How does an antibody grip a surface where greasy and polar groups lie side by side? This site on PII interaction protein X, from Cyanophyceae, mixes aromatic rings, leucines and prolines with asparagines, histidines and exposed backbone. A binder must cover the nonpolar patches without stranding groups that need hydrogen bonds.

Target sequence: MSTETYLNHPNFGLLFRICLVGEGKELFATLYAHRLFFLVSSGPNGLSFEPTGRVEAKQLIEQRLRMIRRTGQQIEYDQLQKAYKQAF

Starting antibody Fv: VH: QVQLQQPGAELVKPGASVRLSCKASGYTSKFAIYYWVRQRPGQGLQSIGGIYTGEGEANFNERFKTKATLTVDKSSSIAYLQLNSLTSEDSAVYYCTRLEVTKSGDGDWYWGQGTLVTVSA VL: DIQMTQTTSSLSASLGDRVTISCRASQDIYKNLNWYQQKPDGTVKLLIYYASKLQSGVSSRFSGSGSGTDYSLTIKNLEQEDIATYFCQQNLMFPYTFGGGTKLEIK

A model of the two together, with the target as the first chain:
């Protein structure tokens, strides 16, 4: 399930949601600071924030864009393109 | 544990430039941001700017945008702050800090001892 | 920029006392607030992050609280080693700004 558009990371401040990436994980990036990327998932002890590199984040976004295009979801596609431009 | 080594002092003339170094050791993550902070005598702390150790550009506090340049030498793990067109108002202690992104996604923030920059004729 | 205010610039207290240091942000910072200790020799140490979380290796005599715009640091059972200047810092939005500091002296 899509969770929230924004999350508050204790050490890195506000994060914004980019997209679903599968297996219960969502890609988030820092909003008001140097761009760091996190794969966020729910676990038994709350949210898990797995850091990921810039190249991997781009690849995940591109993979999601291809999936959305294949299924014809234009609104989600446009939203993800905007998030991609904001993150990079 | 992460340690940040800075030279103790620099003496420079007005109008000159200085490049301050910050050698990092003991870290285990390549995801980190260096933030530089200055403290003028008897005053509080001011953020100067930050630079990510990976891909990306430096961010600056607007007050320092033309005064400061940030770089990182990834191979040696040395971060640099260059200050230009120095005046007596730039005499301060300059702290290097490193915000480490751990494998678990937590952040740990480390501080160097600071470099005292004195701008004097 | 988010302005951080510590209205008390200095405090004097006795060994064993409890003191509270206040910090106010110019806007809601959603608990993105750190507390630092700066010793007289200039060394700086993170004490509290996310308003109330104790940094690893820091004494439980330190605690933080607050939300919205109003935050505080409490130091229990003051010890000689607590002589320092204490700064708050917001880390919601770059540039990360600091309060003016509160200098703690022990009689």
């Amino acid at each position: 399930m899509s969770t929230e558009t924004y999350l508050n990371h204790p050490n890195f401040g506000l994060l914004f949601r980019i997209c679903l990436v599968g297996e219960g994980k969502e890609l988030f990036a820092t909003l008001y600071a140097h761009r760091l990327f996190f794969l966020v998932s729910s676990g038994p002890n709350g949210l898990s924030f797995e850091p990921t590199g810039r190249v991997e984040a781009k690849q995940l976004i591109e993979q999601r864009l291809r999936m959305i295009r294949r299924t014809g979801q234009q609104i989600e596609y446009d939203q993800l393109q905007k998030a991609y431009k904001q993150a990079f | 544990q992460v340690q940040l080594q800075q030279p103790g002092a620099e003496l420079v003339k007005p109008g000159a430039s200085v490049r301050l170094s910050c050698k990092a050791s003991g870290y285990t993550s390549k995801f980190a941001i260096y933030y530089w902070v200055r403290q003028r005598p008897g005053q509080g702390l001011q953020s100067i700017g930050g630079i990510y150790t990976g891909e990306g550009e430096a961010n600056f506090n607007e007050r320092f945008k033309t005064k400061a340049t940030l770089t990182v030498d990834k191979s040696s793990s040395i971060a640099y702050l260059q200050l230009n067109s120095l005046t007596s108002e730039d005499s301060a202690v300059y702290y290097c800090t490193r915000l480490e992104v751990t494998k678990s996604g937590d952040g740990d923030w480390y501080w160097g001892q600071g470099t005292l920059v004195t701008v004097s004729a | 920029d988010i302005q951080m205010t510590q209205t008390t610039s200095s405090l004097s207290a006795s060994l064993g006392d409890r003191v509270t240091i206040s910090c106010r942000a110019s806007q809601d910072i959603y608990k993105n607030l750190n507390w630092y200790q700066q010793k007289p020799d200039g060394t700086v140490k993170l004490l509290i992050y996310y308003a109330s979380k104790l940094q690893s290796g820091v004494s439980s005599r330190f605690s933080g609280s607050g939300s919205g715009t109003d935050y505080s640091l409490t130091i229990k059972n003051l010890e000689q080693e607590d002589i320092a200047t204490y700064f708050c810092q917001q880390n919601l939005m770059f540039p990360y700004t600091f309060g003016g500091g509160t200098k703690l002296e022990i009689k």

All structures and binding outcomes here come from computation, not measurement. Residues are numbered sequentially along each chain, not by an antibody scheme. Binder residues are marked heavy-chain or light-chain, and the starting design is the first running best.

## Trial 1

What happens with glutamate in place of heavy-chain Ile33, arginine in place of heavy-chain Lys103 and tyrosine in place of heavy-chain Gly105? On the target, the isoleucine packs against His34 and Leu36, the lysine grazes Pro51, and the glycine backbone hydrogen-bonds to His9.

The variant is expected to be a much weaker binder and is dropped. The model cannot place it reliably. Burying a charge where isoleucine sat may be costly, but any of the substitutions could be responsible.

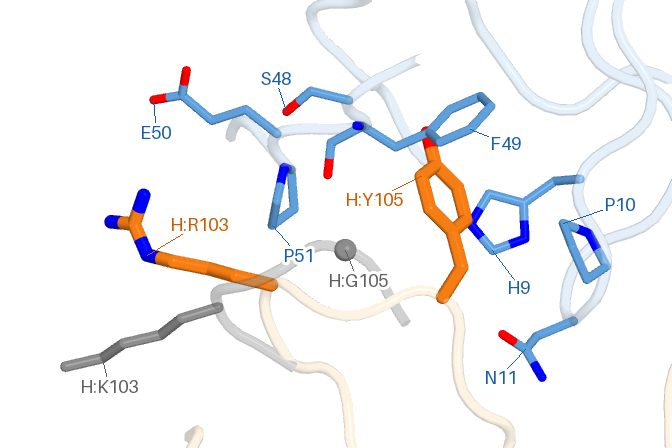
Heavy-chain Tyr105 and Arg103 are overlaid on the earlier pose near target His9, Phe49 and Pro51, with old side chains gray, new ones orange and target residues blue. In every panel, a dashed line is a polar contact in that particular model; a bond that most other predictions lack is treated as absent in the text.

## Trial 2

How does the design fare with threonine in place of heavy-chain Ile51, isoleucine in place of heavy-chain Glu55 and histidine in place of light-chain Tyr96? The originals only brush the target, at His34, at Arg54 and Val55, and at Ala33, respectively.

It underperforms badly in silico and is set aside. No dependable pose emerges, and such faint contacts do not explain why. These residues may support the antibody's own loops.

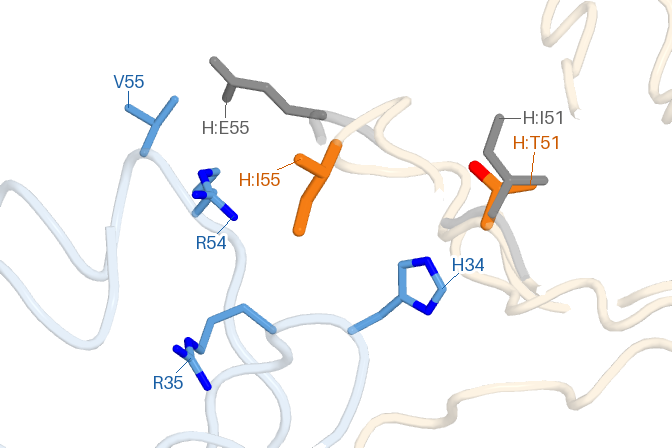
Heavy-chain Ile55 and Thr51 are overlaid on the earlier pose beside target His34, Arg35, Arg54 and Val55.

## Trial 3

What comes of leucine in place of heavy-chain Glu55 and arginine in place of light-chain Leu92? The glutamate lies at the edge of target Arg54 and Val55, while the leucine lightly touches target Leu14 and Tyr32.

The pair is predicted to be very harmful, so neither stays. The binding mode becomes uncertain. Plausibly, an acid is missed near the target's arginine, or a charge sits poorly on the nonpolar patch.

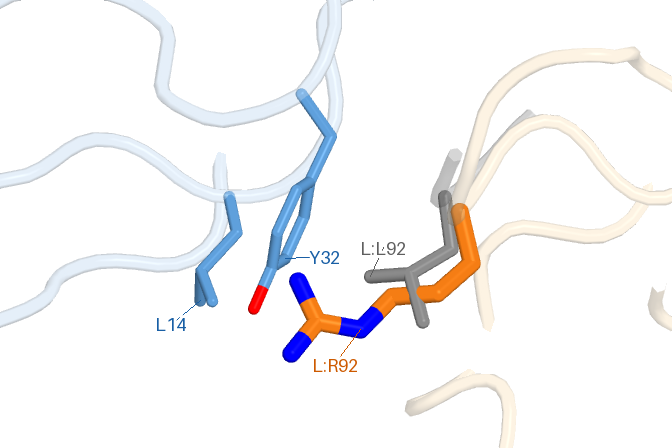
Light-chain Arg92 is overlaid on the earlier pose beside target Leu14 and Tyr32.

## Trial 4

What if the heavy chain has threonine in place of Ile33, histidine in place of Glu57 and valine in place of Asn59? All the originals meet target His34, the glutamate through a backbone hydrogen bond and the others by packing. The isoleucine also reaches target Leu36.

By the model, this variant is far less likely to bind, and it is discarded. It has no well-defined pose, perhaps because so much of the histidine's surroundings changes at once.

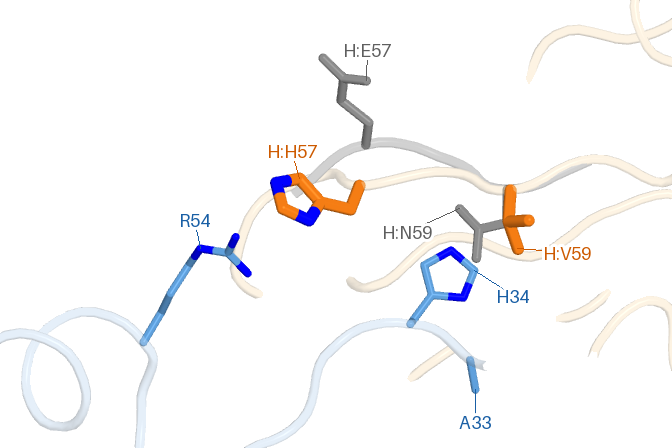
Heavy-chain Val59 and His57 are overlaid on the earlier pose near target Ala33, His34 and Arg54.

## Trial 5

What is the effect of serine in place of heavy-chain Ile33, arginine in place of light-chain Tyr49 and serine in place of light-chain Asn91? The isoleucine covers target His34 and Leu36. The tyrosine, a framework residue, skims target Asn11, whose backbone hydrogen-bonds with the asparagine.

These substitutions are expected to hurt greatly and are not kept. The complex cannot be modelled with confidence. Serine may be too short for either the packing or the hydrogen bond.

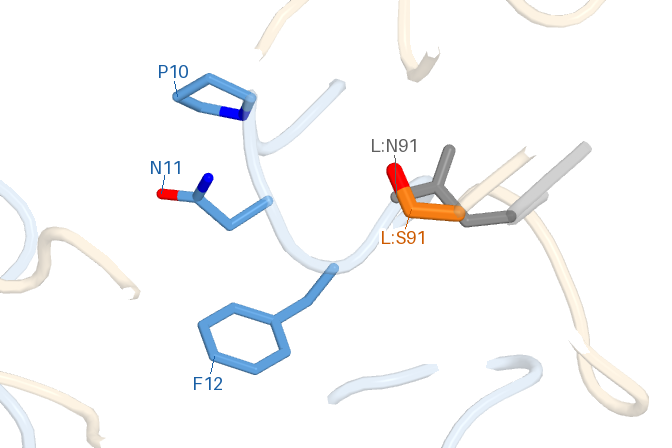
Serine in place of light-chain Asn91 is shown with target Pro10, Asn11 and Phe12.

## Trial 6

What does glutamine do in place of heavy-chain Asn59, which packs against target His34?

It is expected to help, and this variant becomes the running best. The longer amide only grazes target Ala33 and His34, so its own contacts do not explain the gain. Elsewhere, heavy-chain Ile33 now packs on target Phe12, and heavy-chain Lys103 rests against target Glu50 and pairs backbones with target Phe49. Heavy-chain Gly105 loses its bond to target His9. A small shift in the overall fit may be the reason.

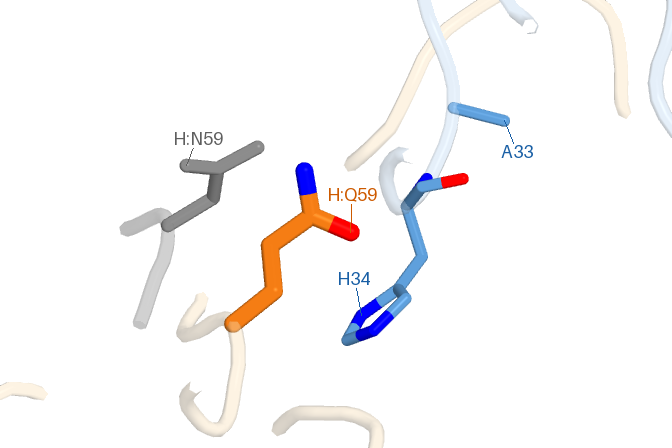
Glutamine in place of heavy-chain Asn59 is shown with target Ala33 and His34.

## Trial 7

What follows from tyrosine in place of Gly54, asparagine in place of Gln59 and proline in place of Gly105, all in the heavy chain? The first glycine has no lasting target contact. The glutamine skims target Ala33 and His34, and the second glycine skims target His9, Pro10, Asn11 and Phe49.

The variant outperforms the running best by a wide margin in silico and replaces it. The tyrosine packs on target Gly53, the restored asparagine on His34, and the proline on Pro10 and Phe49. Heavy-chain Phe31 gains packing on target Thr52, and the backbone of heavy-chain Gly50 bonds to target His34. The rings probably cover surface that glycine left bare, and proline may stiffen its loop, though their contributions cannot be separated.

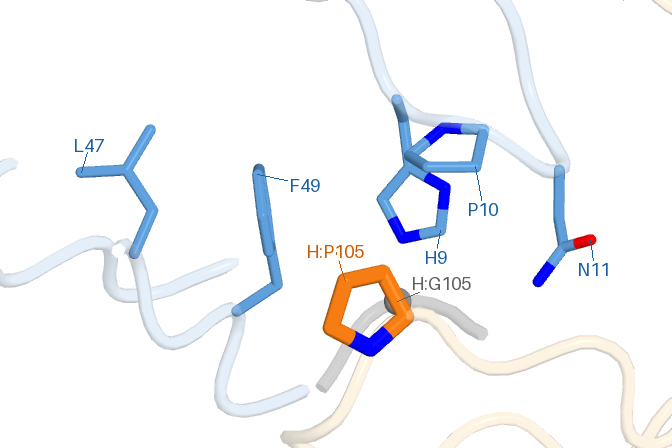
Proline in place of heavy-chain Gly105 is shown with target Pro10, Asn11, Leu47 and Phe49.

## Trial 8

What about isoleucine in place of heavy-chain Thr102 and leucine in place of light-chain Asn91? The threonine barely reaches target Phe49 and Pro51. The asparagine packs on target Asn11 and hydrogen-bonds to the backbone there and at Pro10.

A much weaker binder is expected, and the running best stands. No reliable pose is found. Leucine resembles asparagine in size but cannot make its side-chain hydrogen bonds, which may leave target backbone unpaired.

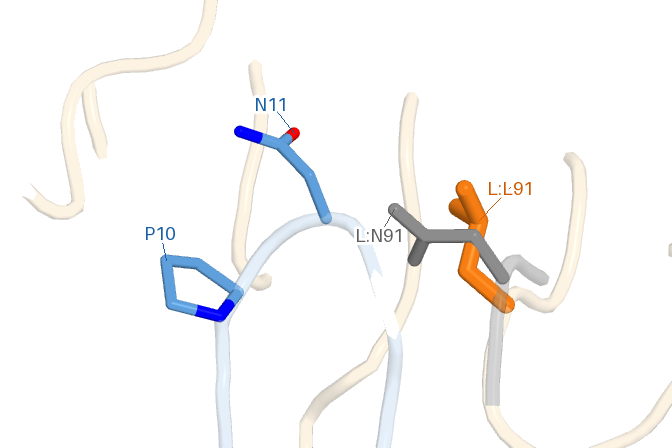
Leucine in place of light-chain Asn91 is shown with target Pro10 and Asn11.

## Trial 9

How do tyrosine in place of heavy-chain Lys103, valine in place of light-chain Asn32 and tyrosine in place of light-chain Met93 fare? On the target, the lysine pairs backbones with Phe49 and packs on Glu50, the asparagine bonds to Asn8, and the methionine lies against Tyr32.

Together they are predicted to be very harmful and are dropped. Both tyrosines keep their predecessors' contacts, the heavy-chain one adding target Pro51, but valine only brushes target His9, Pro10 and Gly13. Hydrogen bonds also vanish from light-chain Tyr30, Asn91 and Phe94 to target Asn8, Pro10 and Tyr32, respectively. The light chain's grip seems to loosen broadly.

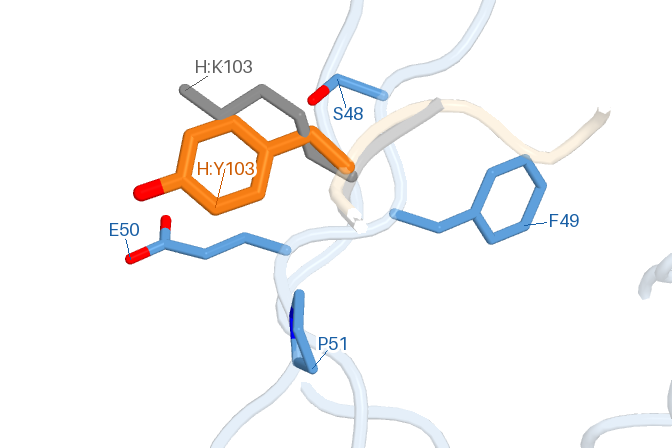
Tyrosine in place of heavy-chain Lys103 is shown with target Phe49, Glu50 and Pro51.

## Trial 10

What results from valine in place of heavy-chain Pro105, arginine in place of light-chain Tyr50 and methionine in place of light-chain Phe94? The proline packs on target Pro10 and Phe49, the tyrosine shares that Pro10, and the phenylalanine pairs backbones with target Tyr32.

The model rates this variant far less likely to bind, so it is not adopted. Valine keeps the packing, and methionine keeps the backbone bond while adding target Ala33 and His34. Heavy-chain Glu57 also packs on that histidine. However, arginine scarcely touches target Asn8 and Pro10, and heavy-chain Lys103 loses its bond to target Phe49. Poorer cover of Pro10 or a looser heavy-chain loop could be the cost.

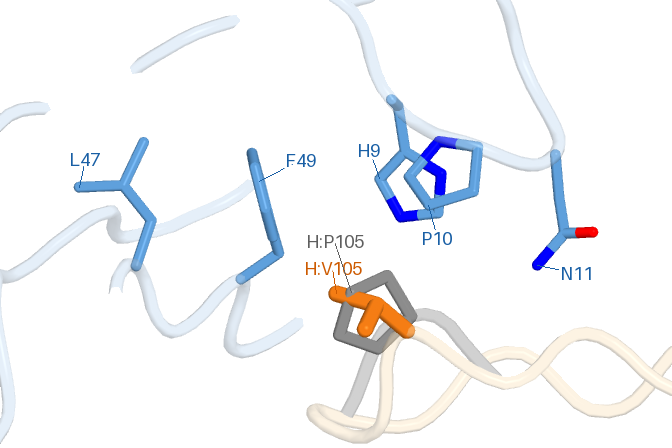
Valine in place of heavy-chain Pro105 is shown with target Pro10, Asn11, Leu47 and Phe49.

## Trial 11

What happens with phenylalanine in place of light-chain Asn32, which hydrogen-bonds to target Asn8?

It is predicted to be harmless but no real help, and the running best keeps asparagine. The ring packs on target Asn8, Gly13 and Leu14. This appears to offset the loss of the asparagine's bond, along with those from light-chain Tyr30 to target Asn8 and heavy-chain Gly50 to target His34.

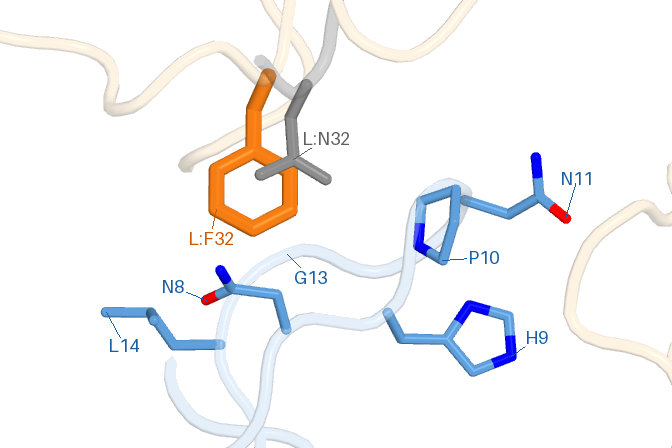
Phenylalanine in place of light-chain Asn32 is shown with target Asn8, Gly13 and Leu14.

## Trial 12

What if the heavy chain has arginine in place of both Gly50 and Tyr54, and phenylalanine in place of Leu99? On the target, the glycine backbone bonds to His34, the tyrosine covers Gly53, and the leucine packs on Asn11 and Phe12.

The variant underperforms severely in silico and is discarded. Its placement is uncertain. Added bulk may crowd the interface, and the arginines may be repelled by the target's nearby Arg35 and Arg54.

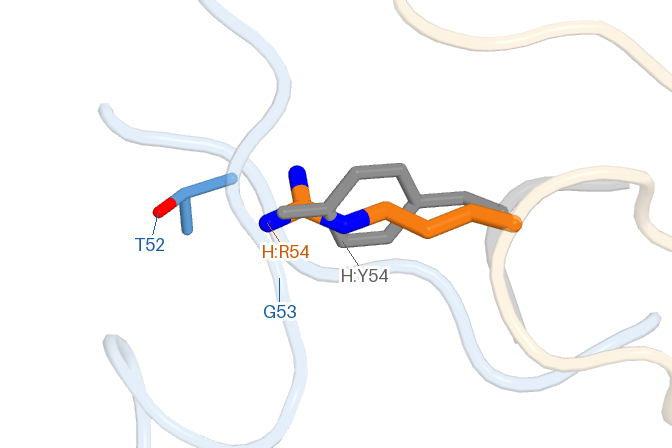
Arginine in place of heavy-chain Tyr54 is overlaid on the earlier pose beside target Thr52 and Gly53.

## Trial 13

What comes of threonine in place of heavy-chain Tyr35 and phenylalanine in place of light-chain Leu92? Both originals make only glancing contact, the tyrosine with target Phe12 and His34, and the leucine with target Phe12, Gly13, Leu14 and Tyr32.

This variant is expected to be a stronger binder and becomes the running best. Threonine makes no steady contact, while phenylalanine packs on target Gly13, Leu14 and Tyr32. Heavy-chain Glu57 gains packing on target His34 and a bond to the target's Arg35 backbone. Light-chain Asn32 bonds to the target's His9 backbone, though heavy-chain Ile33 leaves target Leu36. The broad ring probably fills its patch better, but the smaller threonine may also let the interface settle.

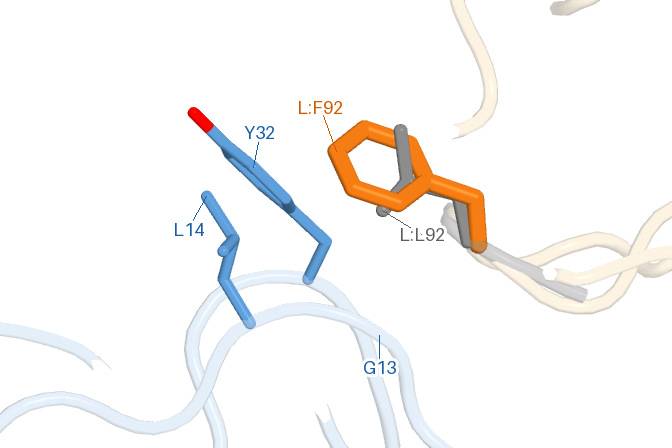
Phenylalanine in place of light-chain Leu92 is shown with target Gly13, Leu14 and Tyr32.

## Trial 14

What is the effect of leucine in place of heavy-chain Phe31 and tyrosine in place of heavy-chain Thr102? The phenylalanine packs on target Pro51 and Thr52, and the threonine grazes target Phe49 and Pro51.

The pair is expected to hurt greatly and is not kept. The model settles on no trustworthy pose. Leucine may cover the proline less well than a flat ring, or tyrosine may lack room.

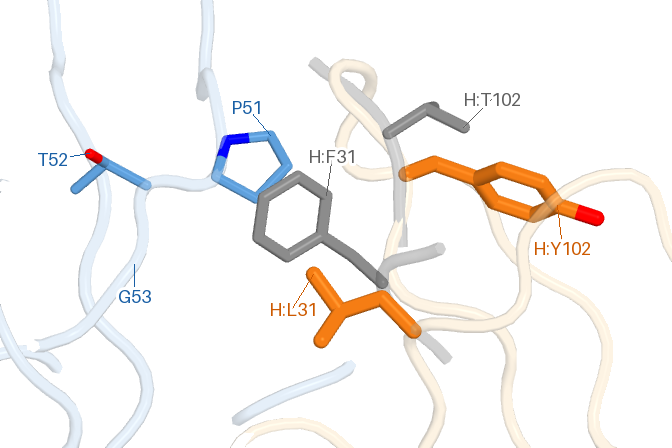
Heavy-chain Leu31 and Tyr102 are shown with target Pro51, Thr52 and Gly53.

## Trial 15

How does the light chain fare with glutamate in place of Asn91 and methionine in place of Phe92? The asparagine bonds to the target's Pro10 backbone and packs on its Asn11. The phenylalanine covers target Gly13, Leu14 and Tyr32.

By the model, binding is far less likely, and the running best stays. The pose is unresolved. Charged glutamate cannot donate a hydrogen bond as an amide does, and flexible methionine may be a poor stand-in for the ring.

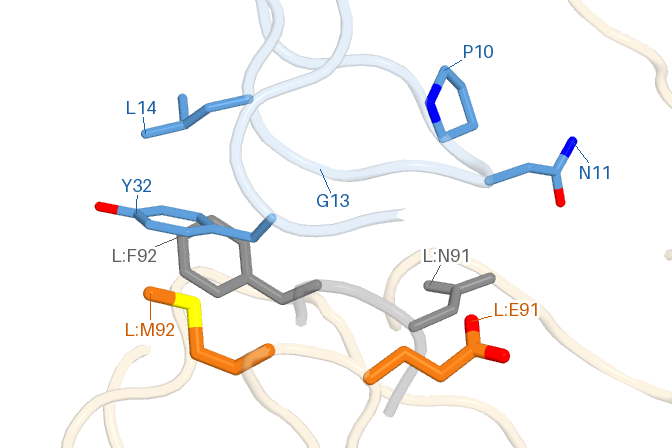
Light-chain Glu91 and Met92 are overlaid on the earlier pose near target Pro10, Asn11, Leu14 and Tyr32.

## What the predictions favor

The best design overall comes from trial 13. It differs from the start by heavy-chain Thr35, Tyr54 and Pro105 and light-chain Phe92, and it is expected to be a much stronger binder, with a confidently modelled interface.

Final design: VH: QVQLQQPGAELVKPGASVRLSCKASGYTSKFAIYTWVRQRPGQGLQSIGGIYTYEGEANFNERFKTKATLTVDKSSSIAYLQLNSLTSEDSAVYYCTRLEVTKSPDGDWYWGQGTLVTVSA VL: DIQMTQTTSSLSASLGDRVTISCRASQDIYKNLNWYQQKPDGTVKLLIYYASKLQSGVSSRFSGSGSGTDYSLTIKNLEQEDIATYFCQQNFMFPYTFGGGTKLEIK

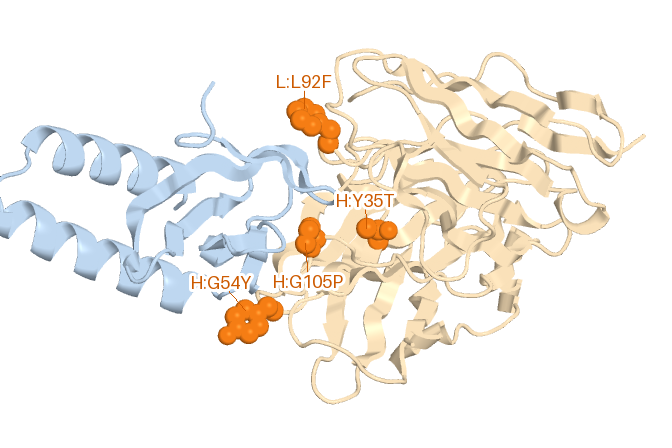
The whole final complex is shown with the target pale blue, the binder pale orange and side chains that differ from the start as orange spheres.

The predictions favor rings on the target's exposed patches: heavy-chain Phe31 on Pro51 and Thr52, heavy-chain Tyr54 on Gly53 with a bond to Glu56, heavy-chain Pro105 and light-chain Tyr50 on Pro10, and light-chain Phe92 on Gly13, Leu14 and Tyr32. Aliphatic side chains at heavy-chain positions 33, 99 and 101 cover target Phe12. Target His34 is enclosed by residues including heavy-chain Ile33, Tyr52, Glu57 and Asn59, although glutamine also serves at the last position.

The target's stretch from Asn8 to Asn11 suits neutral hydrogen-bonding partners, notably light-chain Asn91 and Asn32, though phenylalanine is tolerated for the latter. Backbone pairing joins heavy-chain Lys103 to target Phe49 and light-chain Phe94 to target Tyr32.

Most substitutions come in groups, so the cautions are tentative. The predictions argue against new charges on nonpolar patches, polar replacements for heavy-chain Ile33, bulk at heavy-chain positions 50 and 102, and giving up the amide of light-chain Asn91.